The target is an OTU domain-containing protein: MPNLGESFTKIDVPADGSCLFWAVALAYLTPVKNNDALFRQRYEALFGNGETVTQGLDHIKNLVQNYNTYDDTFVDLVRNTFRSRVVDHIRSHENEFRAFVEGESGRSFDDYLQDMKNPNTWGGEPEIRAMSTMLGADNHQRIS

The starting binder is a nanobody, numbered sequentially like the target: EVQLVESGGGLVQAGGSLRLSCVASGITVSDALLAWYRQPPGNERDWVATIFINVTNYADSVKGRFTVSRDNAKNTLYLQMNSLEPEDTATYYCWDFLRQIWGQGTLVTVSS

Folding the sequences together gives this model.
């Protein structure tokens, strides 16, 4: 059943610690891949609205529309830009996250966050919680 | 309306296995980022596992023991739990990331 009934059965992601970030980014963009305004809104929620990031929007939209997930620009956006924005969100909400992060990981808040900037570091519960808040609360329409 | 309904919880001996199901309606499981969480008695909900298409992620406490999967034809998410320990006792919830919707939960009790 092409198009309407067919779902994506496999995606290739880089062999590093960014799998959770990839899952969130794709799950967030895919439902709106054919709606230019909503795609831009979600793309900017993930990656920001800097000039370099905005220049890549149409390319990334095409990759998502064609289920092409392995691309150097897309890889860089997820492993560096999105990951860094998630880390920055946790850092700027220290009162909400410090006890949770330190209790769960057993590491200091600052050391945990520095390590989480590394693409080889696996995301976990603080990151899924942060991404949920970042993407749910920051001017993004819900899909009905 | 989006709804998630968990089932399959129960009482099981330590070392045993159990499979939980989460039947979804109003969303297509194959296109969704879905997760399992658990809430131990008297505690907050803790993340267990996430699945999107073929990409899975697990909390350290369950890696190697729990497997998340789905059956697209039945629009159902599963959590296979092996080598259960008393610390796995909790109410287990499925969760849709995009819509932030929870199921009502299914209780798993692991006795020593």

All structures here are computed, and whether a swap strengthens, weakens or preserves binding is likewise predicted rather than measured.

## Trial 1

Q: With I53E+T56I+F97N+L98T, is the binder predicted to become less sticky toward the target?

A: Yes, far less sticky in the prediction, with no reliable placement. In the starting binder, CDR3's Phe97 lies against the target's helical Val24, Ile128, Met131, Ser132 and Leu135, and Leu98 meets target Tyr28, Pro31 and Ile143. CDR2's Ile53 rests on target Phe8, Thr9 and Lys10, while Thr56 makes no lasting contact. Polar replacements probably suit these largely greasy patches poorly.

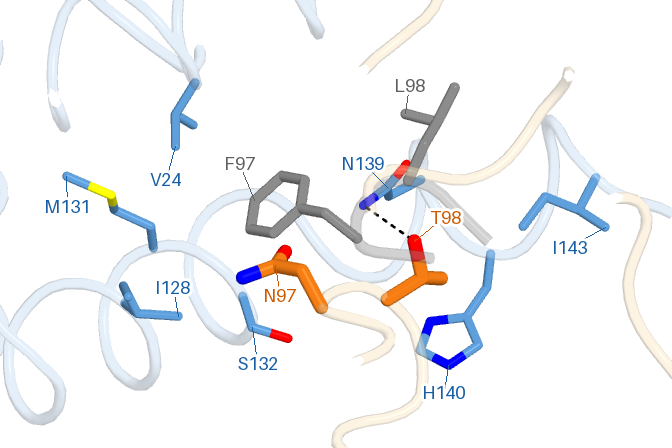
F97N+L98T near target Val24, Ile128, Met131 and Ile143, with old side chains gray, new ones orange and target residues blue. Here and below, any dashes link polar atoms that lie close in one sampled model; the discussion ignores those that don't recur across predictions.

## Trial 2

Q: How does predicted affinity change with T50M+F52E?

A: It falls steeply, and the pose becomes uncertain. In the binder's CDR2, Thr50 touches target Leu20, and Phe52 covers target Ala23, Leu26 and Ala27. Burying glutamate against that nonpolar helix would likely be costly, though methionine may contribute too.

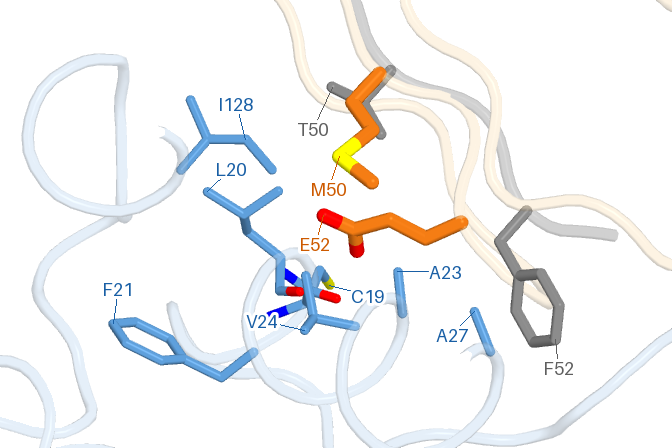
T50M+F52E laid onto the earlier pose, near target Leu20, Ala23 and Ala27.

## Trial 3

Q: What does N54G+N57V do to predicted affinity?

A: It lowers it greatly, leaving no dependable pose. Binder Asn54 lies against target Lys10 and hydrogen-bonds to the backbone of target Ile11, while binder Asn57 touches target Leu20. Neither glycine nor valine has a side chain that can hydrogen-bond, which may matter along this part of CDR2.

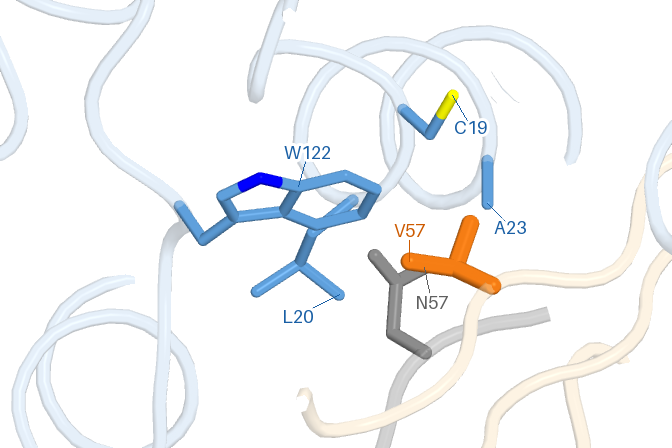
N57V near target Cys19, Leu20 and Trp122.

## Trial 4

Q: What is the net predicted effect on binding of L33M+F52L+N54K+F97L?

A: A large predicted loss, with no trustworthy pose. CDR1's Leu33 sits on target Ala23, Val24 and Ala27, the helix that binder Phe52 and Phe97 also touch. Their replacements stay hydrophobic, so shape may matter as well as greasiness. However, binder Lys54 also brings positive charge to a position beside target Lys10.

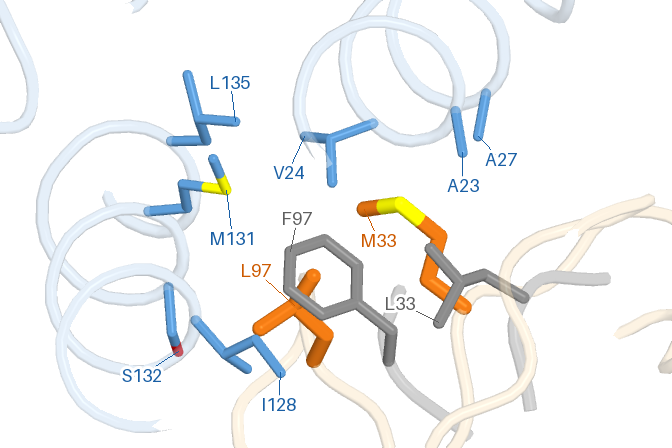
L33M+F97L near target Val24, Ala27, Ile128 and Met131.

## Trial 5

Q: How does S30G+T50I+L98I+R99K affect the computed favourability of binding?

A: It goes up, and this variant becomes the running best. The pose shifts. Binder Ile50 keeps threonine's contact with target Leu20 and adds Ile128, plausibly because a nonpolar side chain suits both. Binder Ile98 keeps target Tyr28 and trades Pro31 and Ile143 for Ala27.

Binder Gly30 and Lys99 make no lasting contact, where serine brushed target Phe8 and arginine met Ile143. Binder Asn57 gains a hydrogen bond to the backbone of target Gly123. No swap can be credited alone.

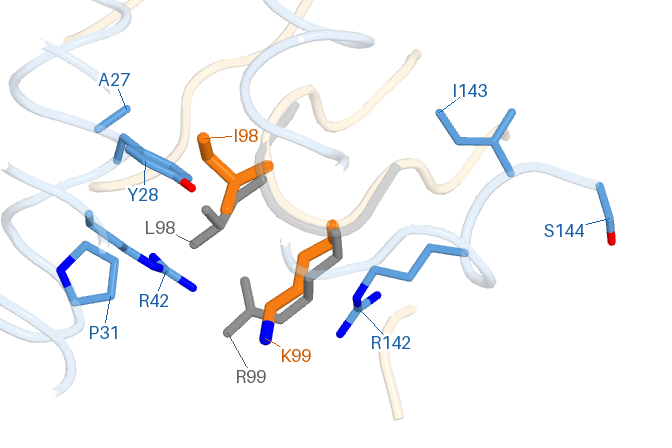
L98I+R99K near target Ala27, Tyr28, Pro31 and Ile143.

## Trial 6

Q: Is L33E+F52M+K99Y+Q100V expected to enhance or reduce affinity?

A: It is expected to reduce it sharply, and the binder cannot be placed reliably. Glutamate at binder position 33 would face nonpolar target Ala23, Val24 and Ala27. Methionine removes the binder's Phe52 ring, which now also reaches target Ile11, and valine cannot reproduce binder Gln100's hydrogen bond to target Ser132. Any of these could hurt; binder Lys99 has no stable contact to lose.

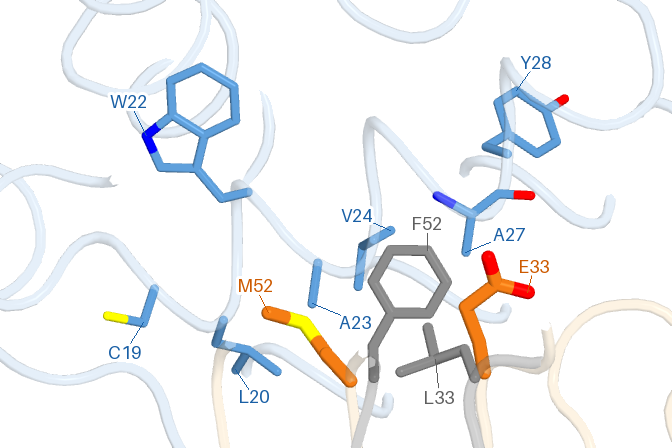
L33E+F52M laid onto the earlier pose, near target Ala23, Val24 and Ala27.

## Trial 7

Q: Does D31E+F52L make the modelled binder less sticky?

A: Yes, much less sticky in the model. Binder Leu52 retains only target Ala23, giving up Ile11, Leu26 and Ala27. The pose shifts, parting binder Leu33 from target Ala23 and framework Trp47 from target Gly124. Binder Glu31 reaches target Leu4 and Phe8, where aspartate only grazed Ser7, and binder Ile53 picks up target Leu26. These gains apparently cannot make up the difference.

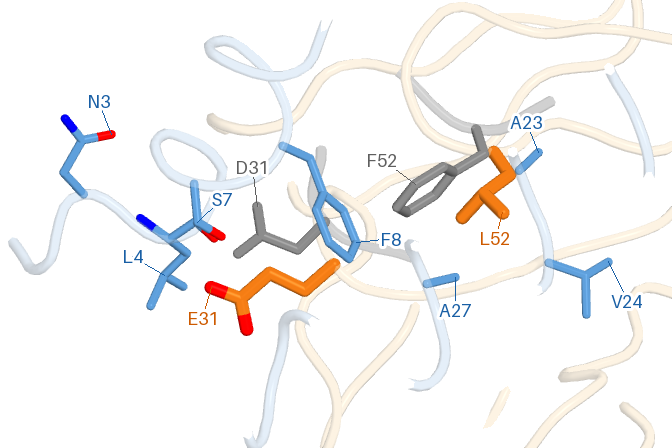
D31E+F52L near target Leu4, Phe8, Ala23 and Ala27.

## Trial 8

Q: Describe the change in predicted affinity from D31S+F52W+V55W+N57V.

A: Predicted affinity drops heavily. Binder Trp52 preserves phenylalanine's contacts, and Trp55 trades target Ile11 for Val13 and Leu20 while keeping Cys19 and Ala23. Binder Ser31 loses a faint touch on target Ser7.

Backbone hydrogen bonds disappear between binder position 57 and target Gly123, and between binder Trp47 and target Glu125, although binder Tyr37 now bonds to Glu125. Added bulk may disturb the fit, or the lost bonds may be what counts.

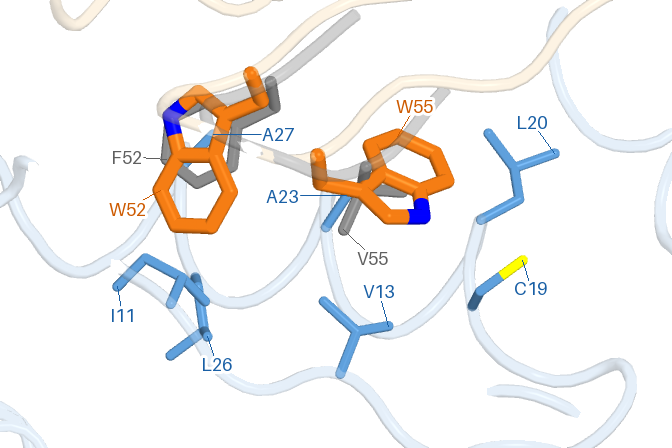
F52W+V55W near target Ile11, Val13, Cys19 and Ala23.

## Trial 9

Q: What does G30S+F97N+I98H+K99R do to computed affinity?

A: It lowers it substantially, with no credible pose. Binder positions 30 and 99, neither in steady contact, simply regain their starting residues. The likelier trouble is polarity: binder Asn97 replaces a ring lying against target Val24, Ile128 and Met131, and His98 replaces an isoleucine against target Ala27 and Tyr28.

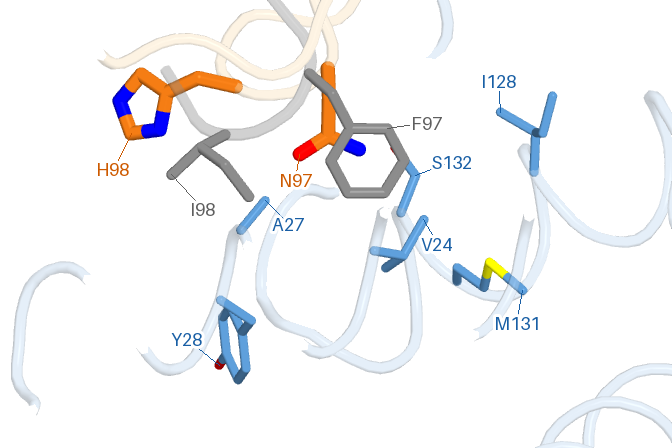
F97N+I98H near target Val24, Tyr28, Ile128 and Met131.

## Trial 10

Q: What is the net predicted effect on binding when the running best takes T28S+F52R+F97V+I98Y?

A: A heavy predicted loss, and the pose is unresolved. Binder Thr28 only skims target Pro2, so the other swaps look more consequential. Binder Arg52 brings charge to a nonpolar patch, Val97 offers much less surface than phenylalanine, and Tyr98 may crowd target Ala27 and Tyr28.

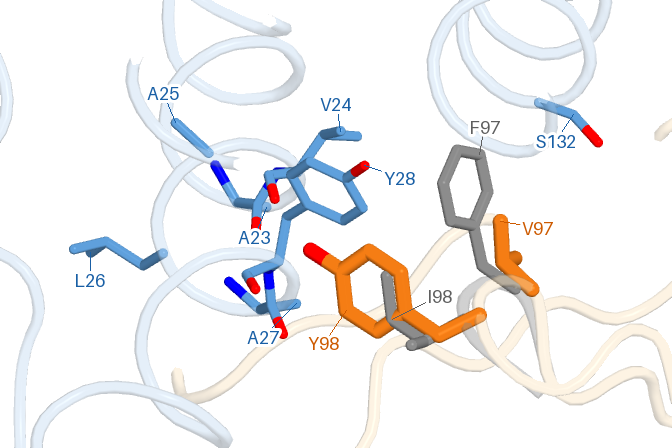
F97V+I98Y laid onto the earlier pose, near target Val24, Ala27 and Tyr28.

## Trial 11

Q: How is the predicted favourability of binding affected by L33Y+F97Y?

A: It goes far down, and no convincing pose emerges. Binder Leu33 and Phe97 both touch target Val24. Tyrosine enlarges each and adds a hydroxyl, so crowding or a buried polar group could be responsible.

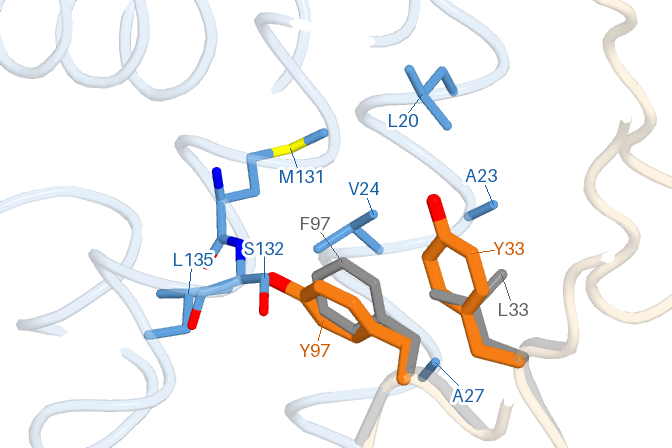
L33Y+F97Y laid onto the earlier pose, near target Ala23, Val24 and Met131.

## Trial 12

Q: Is D31N+I50V+N54D+W95K expected to be affinity-enhancing or affinity-reducing?

A: It is expected to be strongly reducing. Binder Asp54 loses the hydrogen bond to target Ile11's backbone, perhaps because aspartate lacks asparagine's donor group, and only brushes nearby Lys10. The shorter binder Val50 loses target Ile128 and hardly reaches Leu20. Binder Lys95 hydrogen-bonds to target Ser132, where tryptophan rested, and binder Asn31 gives up a marginal contact with target Ser7.

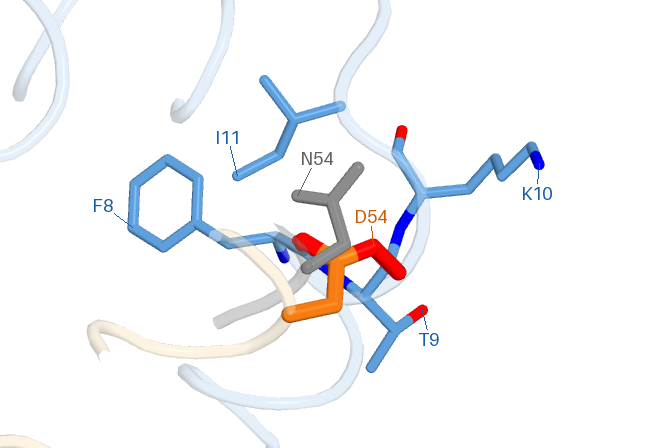
N54D near target Thr9, Lys10 and Ile11.

## Trial 13

Q: With F52L+N57H, is the binder predicted to be less sticky?

A: Yes, far less sticky by prediction. Binder Leu52 again holds only target Ala23, and the pose shifts with the same losses at binder Leu33 and Trp47 as in trial 7. That repetition suggests leucine underfills the site. Binder His57 merely grazes target Leu20, Trp122 and Gly123, without asparagine's hydrogen bond. A new bond from binder Asp31 to target Ser7 does not compensate.

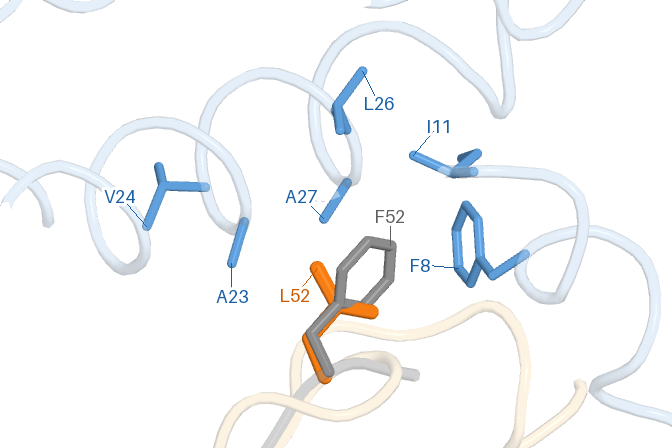
F52L near target Ile11, Ala23, Leu26 and Ala27.

## Trial 14

Q: What change in predicted affinity follows L33F+I53L+F97W+K99E?

A: It falls a long way, with no dependable placement. Binder Phe33 and Trp97 both add bulk beside target Val24, possibly too much. Binder Leu53 also reshapes a side chain that meets target Phe8, Thr9 and Ile11, and Glu99 reverses a charge, so the cause stays open.

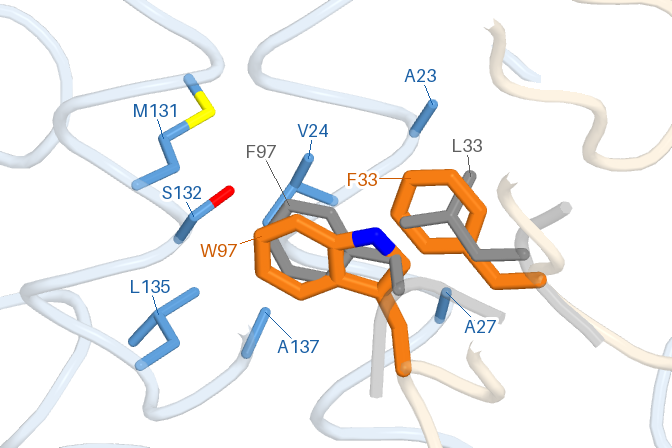
L33F+F97W near target Val24, Ala27, Met131 and Leu135.

## Trial 15

Q: What does D31H+N54Q+N57L+Q100I do to expected affinity?

A: It lowers it severely, and the pose is unreliable. Binder Asp31 hardly meets the target, but Asn54, Asn57 and Gln100 hydrogen-bond to target Ile11, Gly123 and Ser132, respectively. Glutamine keeps an amide, whereas leucine and isoleucine cannot form side-chain hydrogen bonds, which may explain the loss.

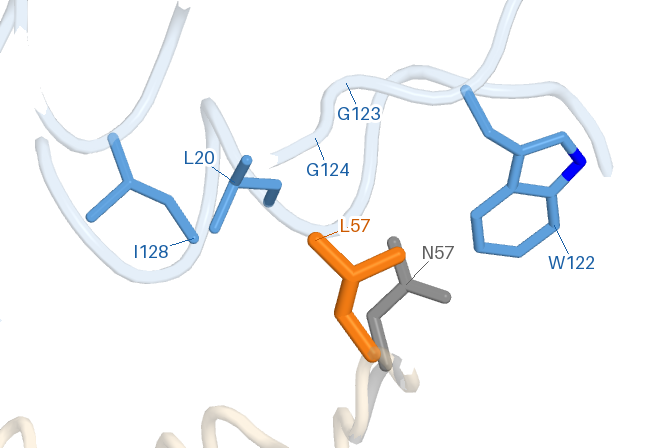
N57L laid onto the earlier pose, near target Leu20, Trp122 and Gly123.

## Trial 16

Q: What is the net predicted effect on binding of F52Y+N57H?

A: A predicted gain, making this variant the running best. Binder Tyr52 keeps phenylalanine's contacts with target Ile11, Ala23, Leu26 and Ala27. Binder His57 preserves the bond to target Gly123's backbone and adds packing against Cys19 and Trp122. Binder Asn54 also settles against target Ile11, while binder Ile53 leaves target Phe8.

Trial 13 differs only at position 52, so tyrosine is clearly favored over leucine. Its ring may hold the pose that histidine needs. Whether tyrosine itself improves on phenylalanine is untested.

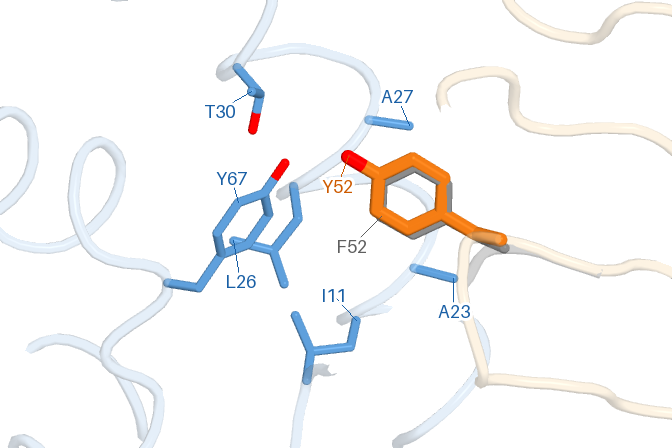
F52Y near target Ile11, Ala23, Leu26 and Ala27.

## Trial 17

Q: How does N54Q+F97W affect the modelled favourability of binding?

A: It goes down considerably. Binder Gln54 keeps the bond to target Ile11's backbone but leaves Lys10. Binder Trp97 trades target Ile128 for Leu135, and binder His57 loses target Cys19. The larger side chains may fit less snugly, but these modest contact changes do not fully explain so large a drop.

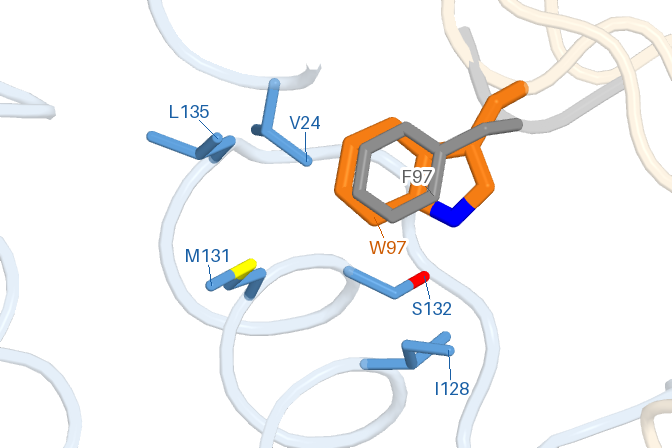
F97W near target Val24, Ile128, Met131 and Leu135.

## What the target wants

The best design comes from trial 16 and carries S30G+T50I+F52Y+N57H+L98I+R99K. It has a confidently modelled interface and is predicted to bind far better than the start.

Its sequence is: EVQLVESGGGLVQAGGSLRLSCVASGITVGDALLAWYRQPPGNERDWVAIIYINVTHYADSVKGRFTVSRDNAKNTLYLQMNSLEPEDTATYYCWDFIKQIWGQGTLVTVSS

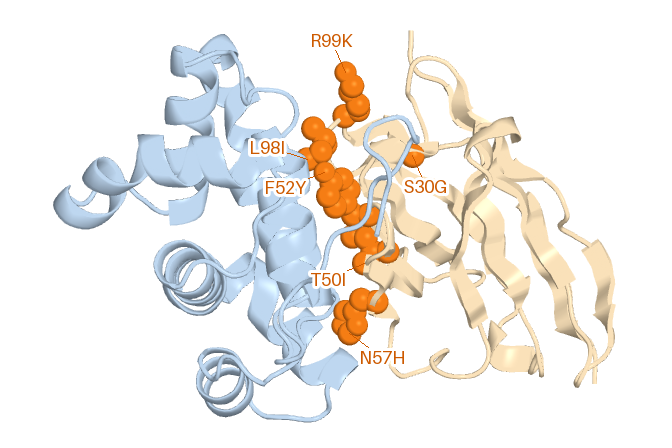
The final complex, with the target pale blue, the binder pale orange and side chains that differ from the start as orange spheres.

The predictions favor closely fitted hydrophobic side chains on the target's helices. Binder position 52 suits phenylalanine or tyrosine over target Ile11, Ala23, Leu26 and Ala27. Position 97 suits phenylalanine against target Val24, Ile128 and Met131, and every variant replacing it fares much worse. Binder Leu33, Ile50 and Ile98 supply aliphatic packing around these rings.

They also favor keeping hydrogen bonds from binder Asn54, His57 and Trp47 to the target backbone at Ile11, Gly123 and Glu125, and from binder Gln100 to target Ser132.

Because the swaps come in groups, individual preferences remain inferences. The predictions argue against charge at binder positions 33 and 52, leucine at 52, larger residues at 33, smaller, larger or polar ones at 97, and purely nonpolar side chains at 57 and 100.